# Redesigning a minibinder against a MarR family regulator

The target is a DNA-binding MarR family transcriptional regulator from Actinomycetes.

Target sequence: MDGESLTYELLRLVHAMDGATNAAIDDVLAELRLTHALADALWHLDPAAPAPTMRGMAATLRCDPSTVTFLADRLAQLGYATREPDPGDRRTKVLHLTEDGRAARRRLVAAATTRTPIARLGEAEQRRLHALLTTAMRRE

Starting binder: SRQARVNEVKRIAEKLLLSWKGEPGPEFKRLYAALEEANDLAGLEKVQSLLKEYAENSPGDFGEFARKQYAKLSYYLWKYLYREDR

Predicted complex (target, then binder):
């Protein structure tokens, strides 16, 4: 019987919100010459955080190492990133944003955070949502 | 909108291509370049045609991969673009 649980409805809403956010930034992605996978990679290259290794990016993006290597090469071809030796381990490469990459990322993040359905919520509501989602994602 | 559905199939197609577990050889790079350039149904059909070509002509794991992704992309084209435009 189609007495759908609250959990099911929430799952549908999470999926719909992700889709709405993706759709809302399609024009910015086209201007930046980004696919959604490249945008996701760029999104996770936070300039305030240490540059991730290729293994760290694969873990973050939940994809195979060959996929991360390919995406990193595409970002480099676009001029948004470079692969550099890790200062602490020359055998390891890290992914650094270029100046153009930082500018592109700023546009991507600004568009996504402004246009997402999440932005329709007030600050208190967003803080509550953040707490609930963080609790749900924590393993215990 | 129709363009939103095109963009959705393009996003799905990208995930399908990036599931390839091998080295990104010339055929893979050609597929991905075609996907990057796709901005309408015809562009997505070009990706579909390349997948069919590789499914029929490429040996080994890449040919099998291409066959599987061709079937999946064909389904999503039908679901989002052919069925919805009737």
């Amino acid at each position: 019987m189609d007495g759908e649980s609250l959990t099911y409805e929430l799952l549908r809403l999470v999926h719909a919100m992700d889709g709405a956010t993706n759709a809302a930034i399609d024009d910015v992605l086209a201007e930046l010459r980004l696919t959604h996978a490249l945008a996701d990679a760029l999104w996770h290259l936070d300039p305030a955080a240490p540059a991730p290794t290729m293994r760290g990016m694969a873990a973050t993006l939940r994809c195979d190492p060959s996929t991360v290597t390919f995406l990193a090469d595409r970002l480099a071809q676009l001029g948004y990133a470079t692969r550099e030796p890790d200062p602490g381990d020359r055998r390891t490469k890290v992914l650094h944003l270029t100046e153009d990459g930082r500018a592109a990322r700023r546009r991507l993040v600004a568009a996504a955070t402004t246009r997402t359905p999440i932005a329709r919520l007030g600050e208190a509501e967003q803080r509550r949502l953040h707490a609930l989602l963080t609790t749900a994602m924590r393993r215990e | 909108s129709r363009q939103a559905r095109v963009n959705e199939v393009k996003r799905i197609a990208e995930k399908l291509l990036l599931s390839w577990k091998g080295e990104p050889g010339p055929e893979f790079k050609r597929l991905y370049a075609a996907l990057e350039e796709a901005n309408d149904l015809a562009g997505l059909e070009k990706v579909q045609s390349l997948l069919k070509e590789y499914a029929e002509n490429s040996p080994g794991d890449f040919g099998e991969f291409a066959r599987k992704q061709y079937a999946k992309l064909s389904y999503y084209l039908w679901k989002y673009l052919y069925r919805e435009d009737r």

All structures and binding outcomes here are computed predictions, not measurements.

## Helix 1 and its neighbours

Step 1 makes E14Y/L18Q in the starting design, the first incumbent, and predicted affinity falls sharply. In binder helix 1, E14 hydrogen-bonds to target T35 and the backbone of H36 and A37, while the binder's L18 rests against target T67, F70 and L71. The variant has no reliable bound model. Tyrosine probably cannot reproduce a carboxylate's hydrogen bonds, and glutamine may be too polar for leucine's place.

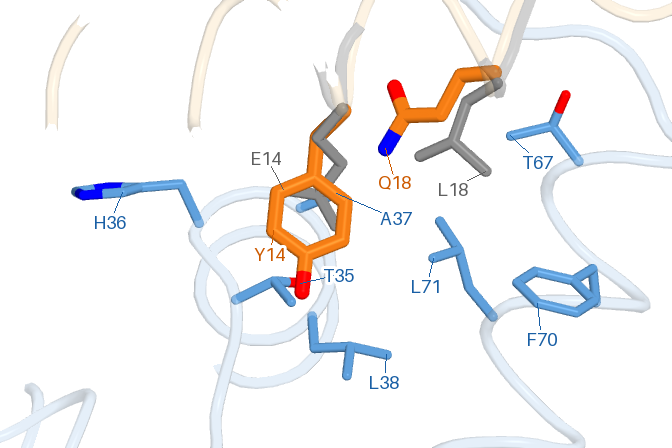
E14Y/L18Q laid onto the earlier pose, with old side chains gray, new ones orange and target residues, including T35, A37, T67 and F70, blue. Dashes in these pictures mark polar contacts in a single prediction; the description keeps to bonds found in a majority of the models.

Step 2, R11N/K21I/Y32K, gives a far poorer predicted binder. In the incumbent, R11 lies against target H36, K21 forms a salt bridge with target D64, and Y32 hydrogen-bonds to target T35 while touching F70 and R74. The variant cannot be placed with confidence, but isoleucine cannot form a salt bridge, and lysine would replace an aromatic ring with a positive charge near target R74.

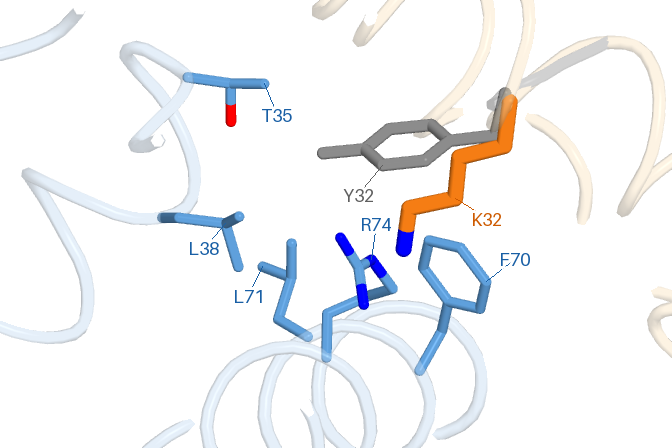
Y32K laid onto the earlier pose, near target T35, F70 and R74.

Step 3 tries N7R/R30D/K68Y, and computed binding goes down. Only N7, in binder helix 1, is in steady contact with the target, and arginine trades its hydrogen bond to target D26 for a salt bridge. Elsewhere, binder L18 loses contact with target F70, and binder Y32 with target R74. A new charge pair does not guarantee a better interface overall.

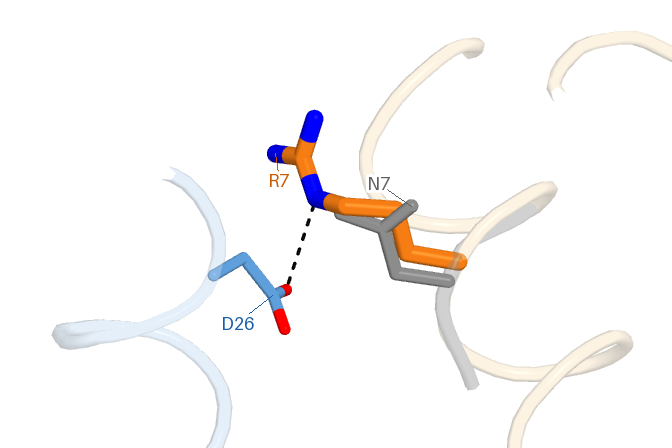
N7R beside target D26.

## Behind the contact surface and along its edge

Step 4, K15Q/V47I, is predicted to improve binding and becomes the incumbent. These positions, in binder helices 1 and 3, have no steady target contact before or after. Yet the interface shifts: binder R11 reaches target N22, and binder P24 reaches target S66. Meanwhile binder L18 gives up its backbone hydrogen bond to target T67 and its contact with F70, and binder Y32 leaves target R74. An indirect effect on the binder's shape is plausible, but the contacts do not explain the gain or show which substitution supplies it.

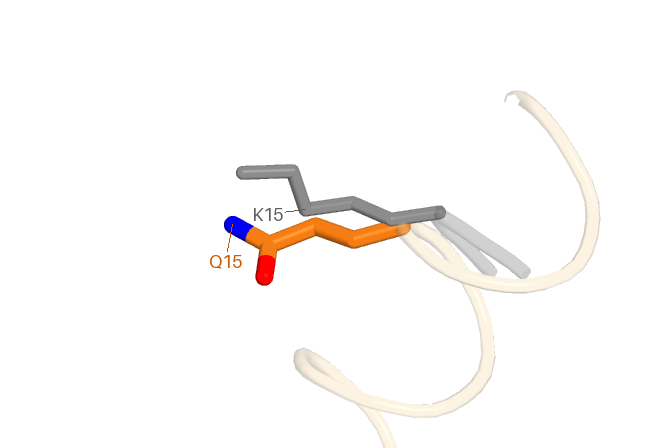
K15Q, with no target residue close enough to draw.

With N7Y/K29L in step 5, computed binding goes down steeply. Tyrosine still touches target D26 but lacks the hydrogen bond of binder N7, while position 29 in helix 2 contacts target F70 as either lysine or leucine. Binder Y32 and L35 gain contacts around target T35, but the binder's R11 loses target N22, and its G22 and P24 lose target S66. As in step 3, a larger residue at position 7 may disturb how the binder sits.

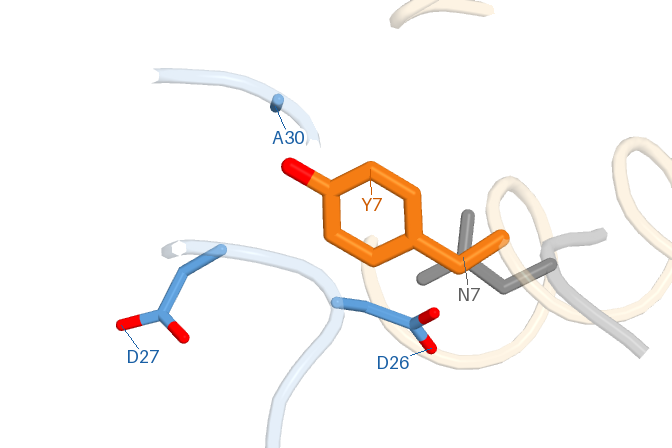
N7Y near target D26, D27 and A30.

## Helices 1 and 2 and the loop between them

Step 6 introduces P24V/F28G/E36Q, which is computed to be strongly unfavorable. The incumbent's loop residue P24 and helix 2 residue F28 both lean on target F70, and its E36 forms a salt bridge with target R74. No dependable complex emerges for the variant. Likely costs are the lost ring, glycine's poor support for a helix and glutamine's lack of charge.

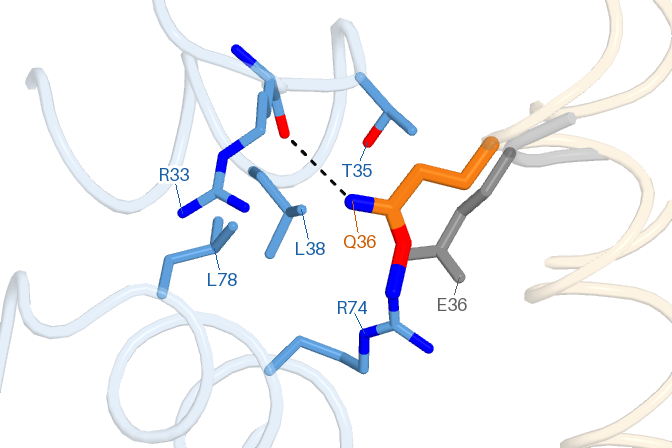
E36Q with target residues including T35, L38 and R74.

Step 7, R11Y/E36Q, is predicted to impair binding severely. In this incumbent, R11 lies along target N22 and H36 and pairs with the charge of target D26. The substitutions thus remove the binder's charged partners for both D26 and R74 of the target, which may be why the variant finds no convincing placement.

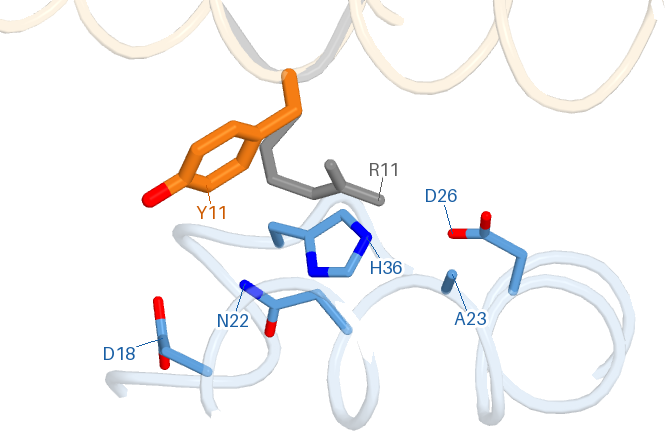
R11Y laid onto the earlier pose, near target N22, D26 and H36.

In step 8, L18W/E36Q, predicted affinity falls a long way. Binder L18 now only grazes target A37, T67 and L71, but light contact need not mean there is room for tryptophan. The variant's bound geometry is uncertain, and crowding cannot be separated from loss of the salt bridge to target R74.

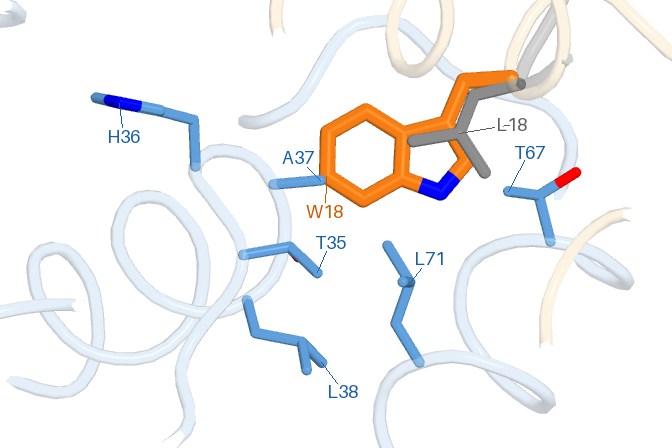
L18W laid onto the earlier pose, near target A37, T67 and L71.

Step 9 makes R11A/E23K, a poorer predicted binder. Alanine gives up arginine's contact with target N22 and its salt bridge to D26, keeping only a faint touch on H36. Binder loop position 23 skims target S66 with either charge. The contacts point to the shortened side chain, although the charge reversal may contribute.

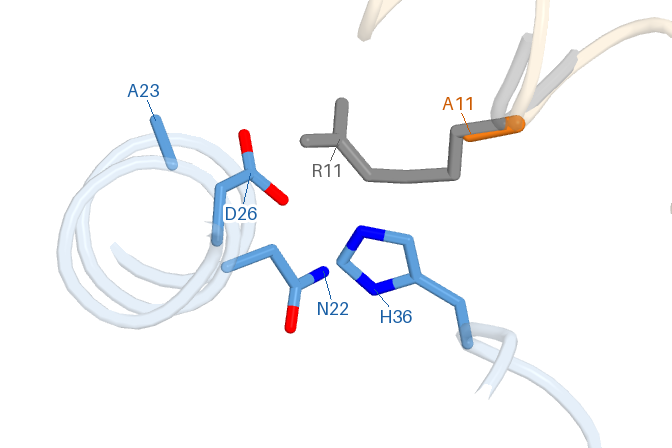
R11A with target N22, A23, D26 and H36.

Step 10 tests R11K/L18Y, and computed binding goes down heavily. Lysine keeps the positive charge facing target D26 but lacks arginine's flat guanidinium group, while tyrosine puts a bulky ring at binder position 18. With no trustworthy model of the complex, a poor fit for that ring is only an inference.

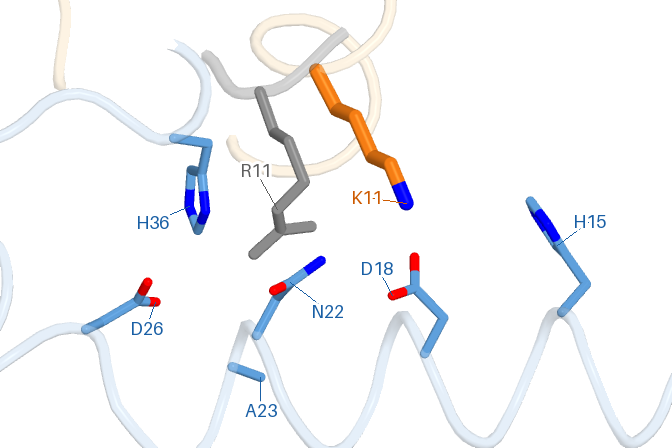
R11K with target residues including N22, D26 and H36.

Step 11, L18P/E36L, is computed to be highly unfavorable. Proline lacks a backbone amide hydrogen and may distort the end of binder helix 1, and leucine cannot pair with the charge of target R74. The prediction settles on no clear binding mode.

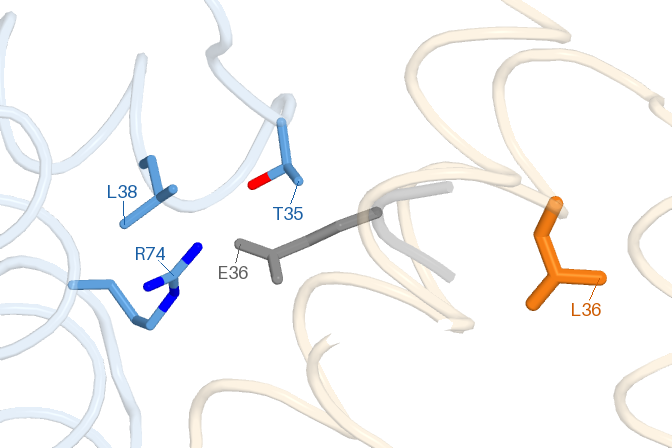
E36L laid onto the earlier pose, near target T35, L38 and R74.

With E8R/P24K/N39S in step 12, predicted affinity rises, and the variant becomes the incumbent. Where binder P24 simply rests on target S66 and F70, lysine hydrogen-bonds to target S66 and T67 and lies against T67 and F70. Its amine suits the hydroxyl groups, and its hydrocarbon stem suits the ring. Binder K21 also regains its salt bridge to target D64, and binder Y32 settles against target T35. Binder positions 8 and 39 make no steady target contact before or after, so P24K is the likeliest contributor, though it is not tested alone.

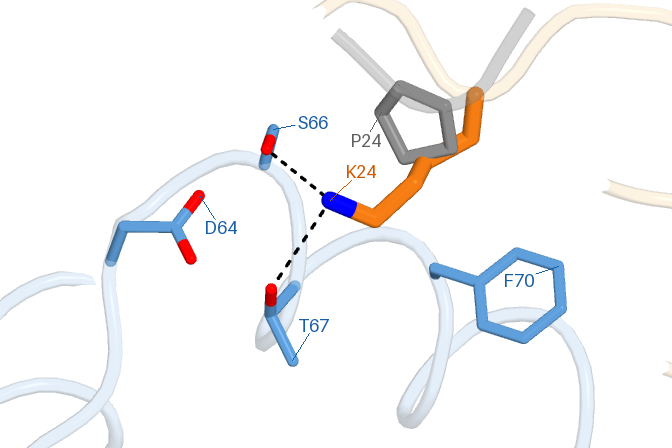
P24K with target D64, S66, T67 and F70.

## Around target T35 and F70

Step 13 applies E14Y/L35Y/E36Y and yields a much poorer predicted binder. In the incumbent, E14 hydrogen-bonds to the target stretch from T35 to A37, L35 brushes target T35, and E36 pairs with target R74. The variant cannot be positioned reliably. Large neutral rings presumably fit poorly where the target offers partners for carboxylates.

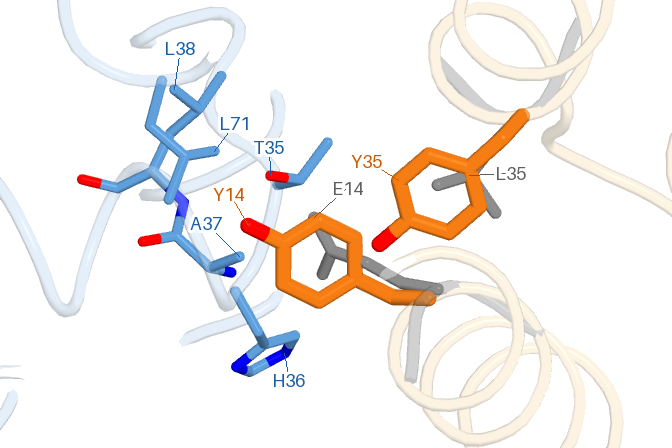
E14Y/L35Y laid onto the earlier pose, near target T35, H36 and A37.

Step 14, L18S/F28Y/Y32H, is predicted to impair binding greatly. The incumbent's F28 and Y32 both meet target F70, and its Y32 also hydrogen-bonds to target T35. Serine removes nonpolar surface, tyrosine adds a hydroxyl at position 28, and histidine has a shorter reach at 32. The patch may become too polar, though no credible bound model is available to check this.

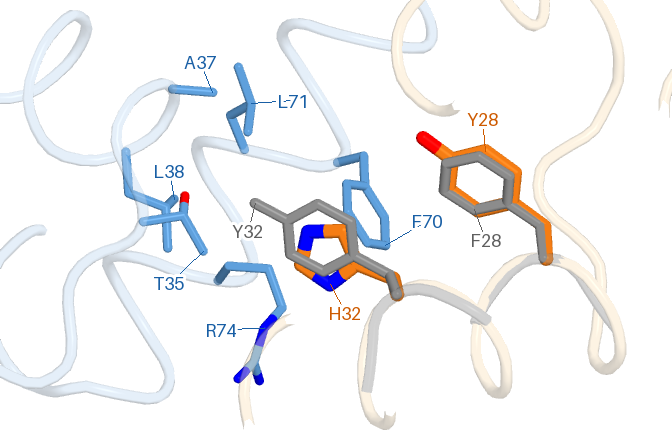
F28Y/Y32H laid onto the earlier pose, near target T35, F70 and L71.

In step 15, K29V/Y32Q, computed binding goes down sharply. Binder K29 has only glancing contact with target F70, so suspicion falls on losing the Y32 ring that spans target T35 and F70. Valine is also a weak helix former, however, and the variant's placement is unresolved.

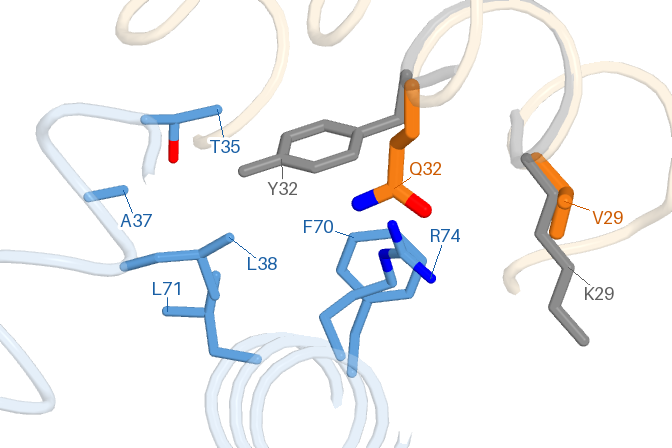
K29V/Y32Q laid onto the earlier pose, near target T35, F70 and R74.

## The loop facing target D64, S66 and T67

Step 16 makes W20Y/K24L, and predicted affinity falls. Leucine keeps contact with target F70 but cannot make lysine's hydrogen bonds to target S66 and T67. Tyrosine loses the light touch of binder W20 on target D64 and T67, and packing loosens between binder K21 and target D64 and between binder Y32 and target T35. This fits a role for lysine's polar tip, though W20Y may share the cost.

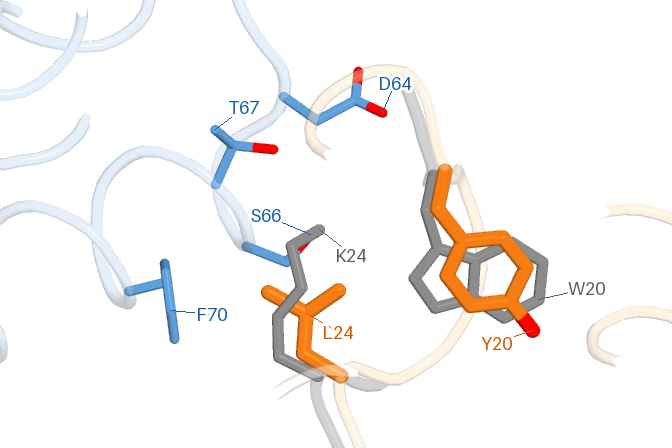
W20Y/K24L with target D64, S66, T67 and F70.

## The interface as a whole

The best design is the incumbent from step 12. It carries E8R/K15Q/P24K/N39S/V47I and is a far better predicted binder than the start, with a confidently modelled interface.

Final binder: SRQARVNRVKRIAEQLLLSWKGEKGPEFKRLYAALEEASDLAGLEKIQSLLKEYAENSPGDFGEFARKQYAKLSYYLWKYLYREDR

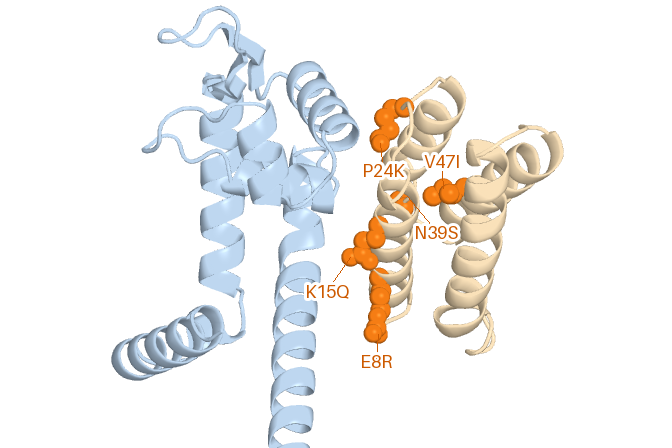
The final complex, with the target pale blue, the binder pale orange and side chains that differ from the start as orange spheres.

Every step changes several residues, so preferences at single positions remain inferences. On binder helix 1, the predictions favor a compact hydrogen-bonding N7 for target D26, a long R11 against target N22 and H36, and a carboxylate at E14 for target T35 and the adjoining backbone. In the binder loop, they favor lysines: K21 to pair with target D64, and K24 to hydrogen-bond to target S66 and T67 while covering F70. On binder helix 2, they favor aromatic F28 and Y32 against target F70, with the tyrosine also bonding to target T35, and an acidic E36 opposite target R74.

The predictions argue against neutralizing the binder's E14 or E36, removing its rings at 28 and 32, enlarging N7 or replacing R11. They also favor keeping binder L18 despite its light contact, since every variant that replaces it is a far poorer predicted binder.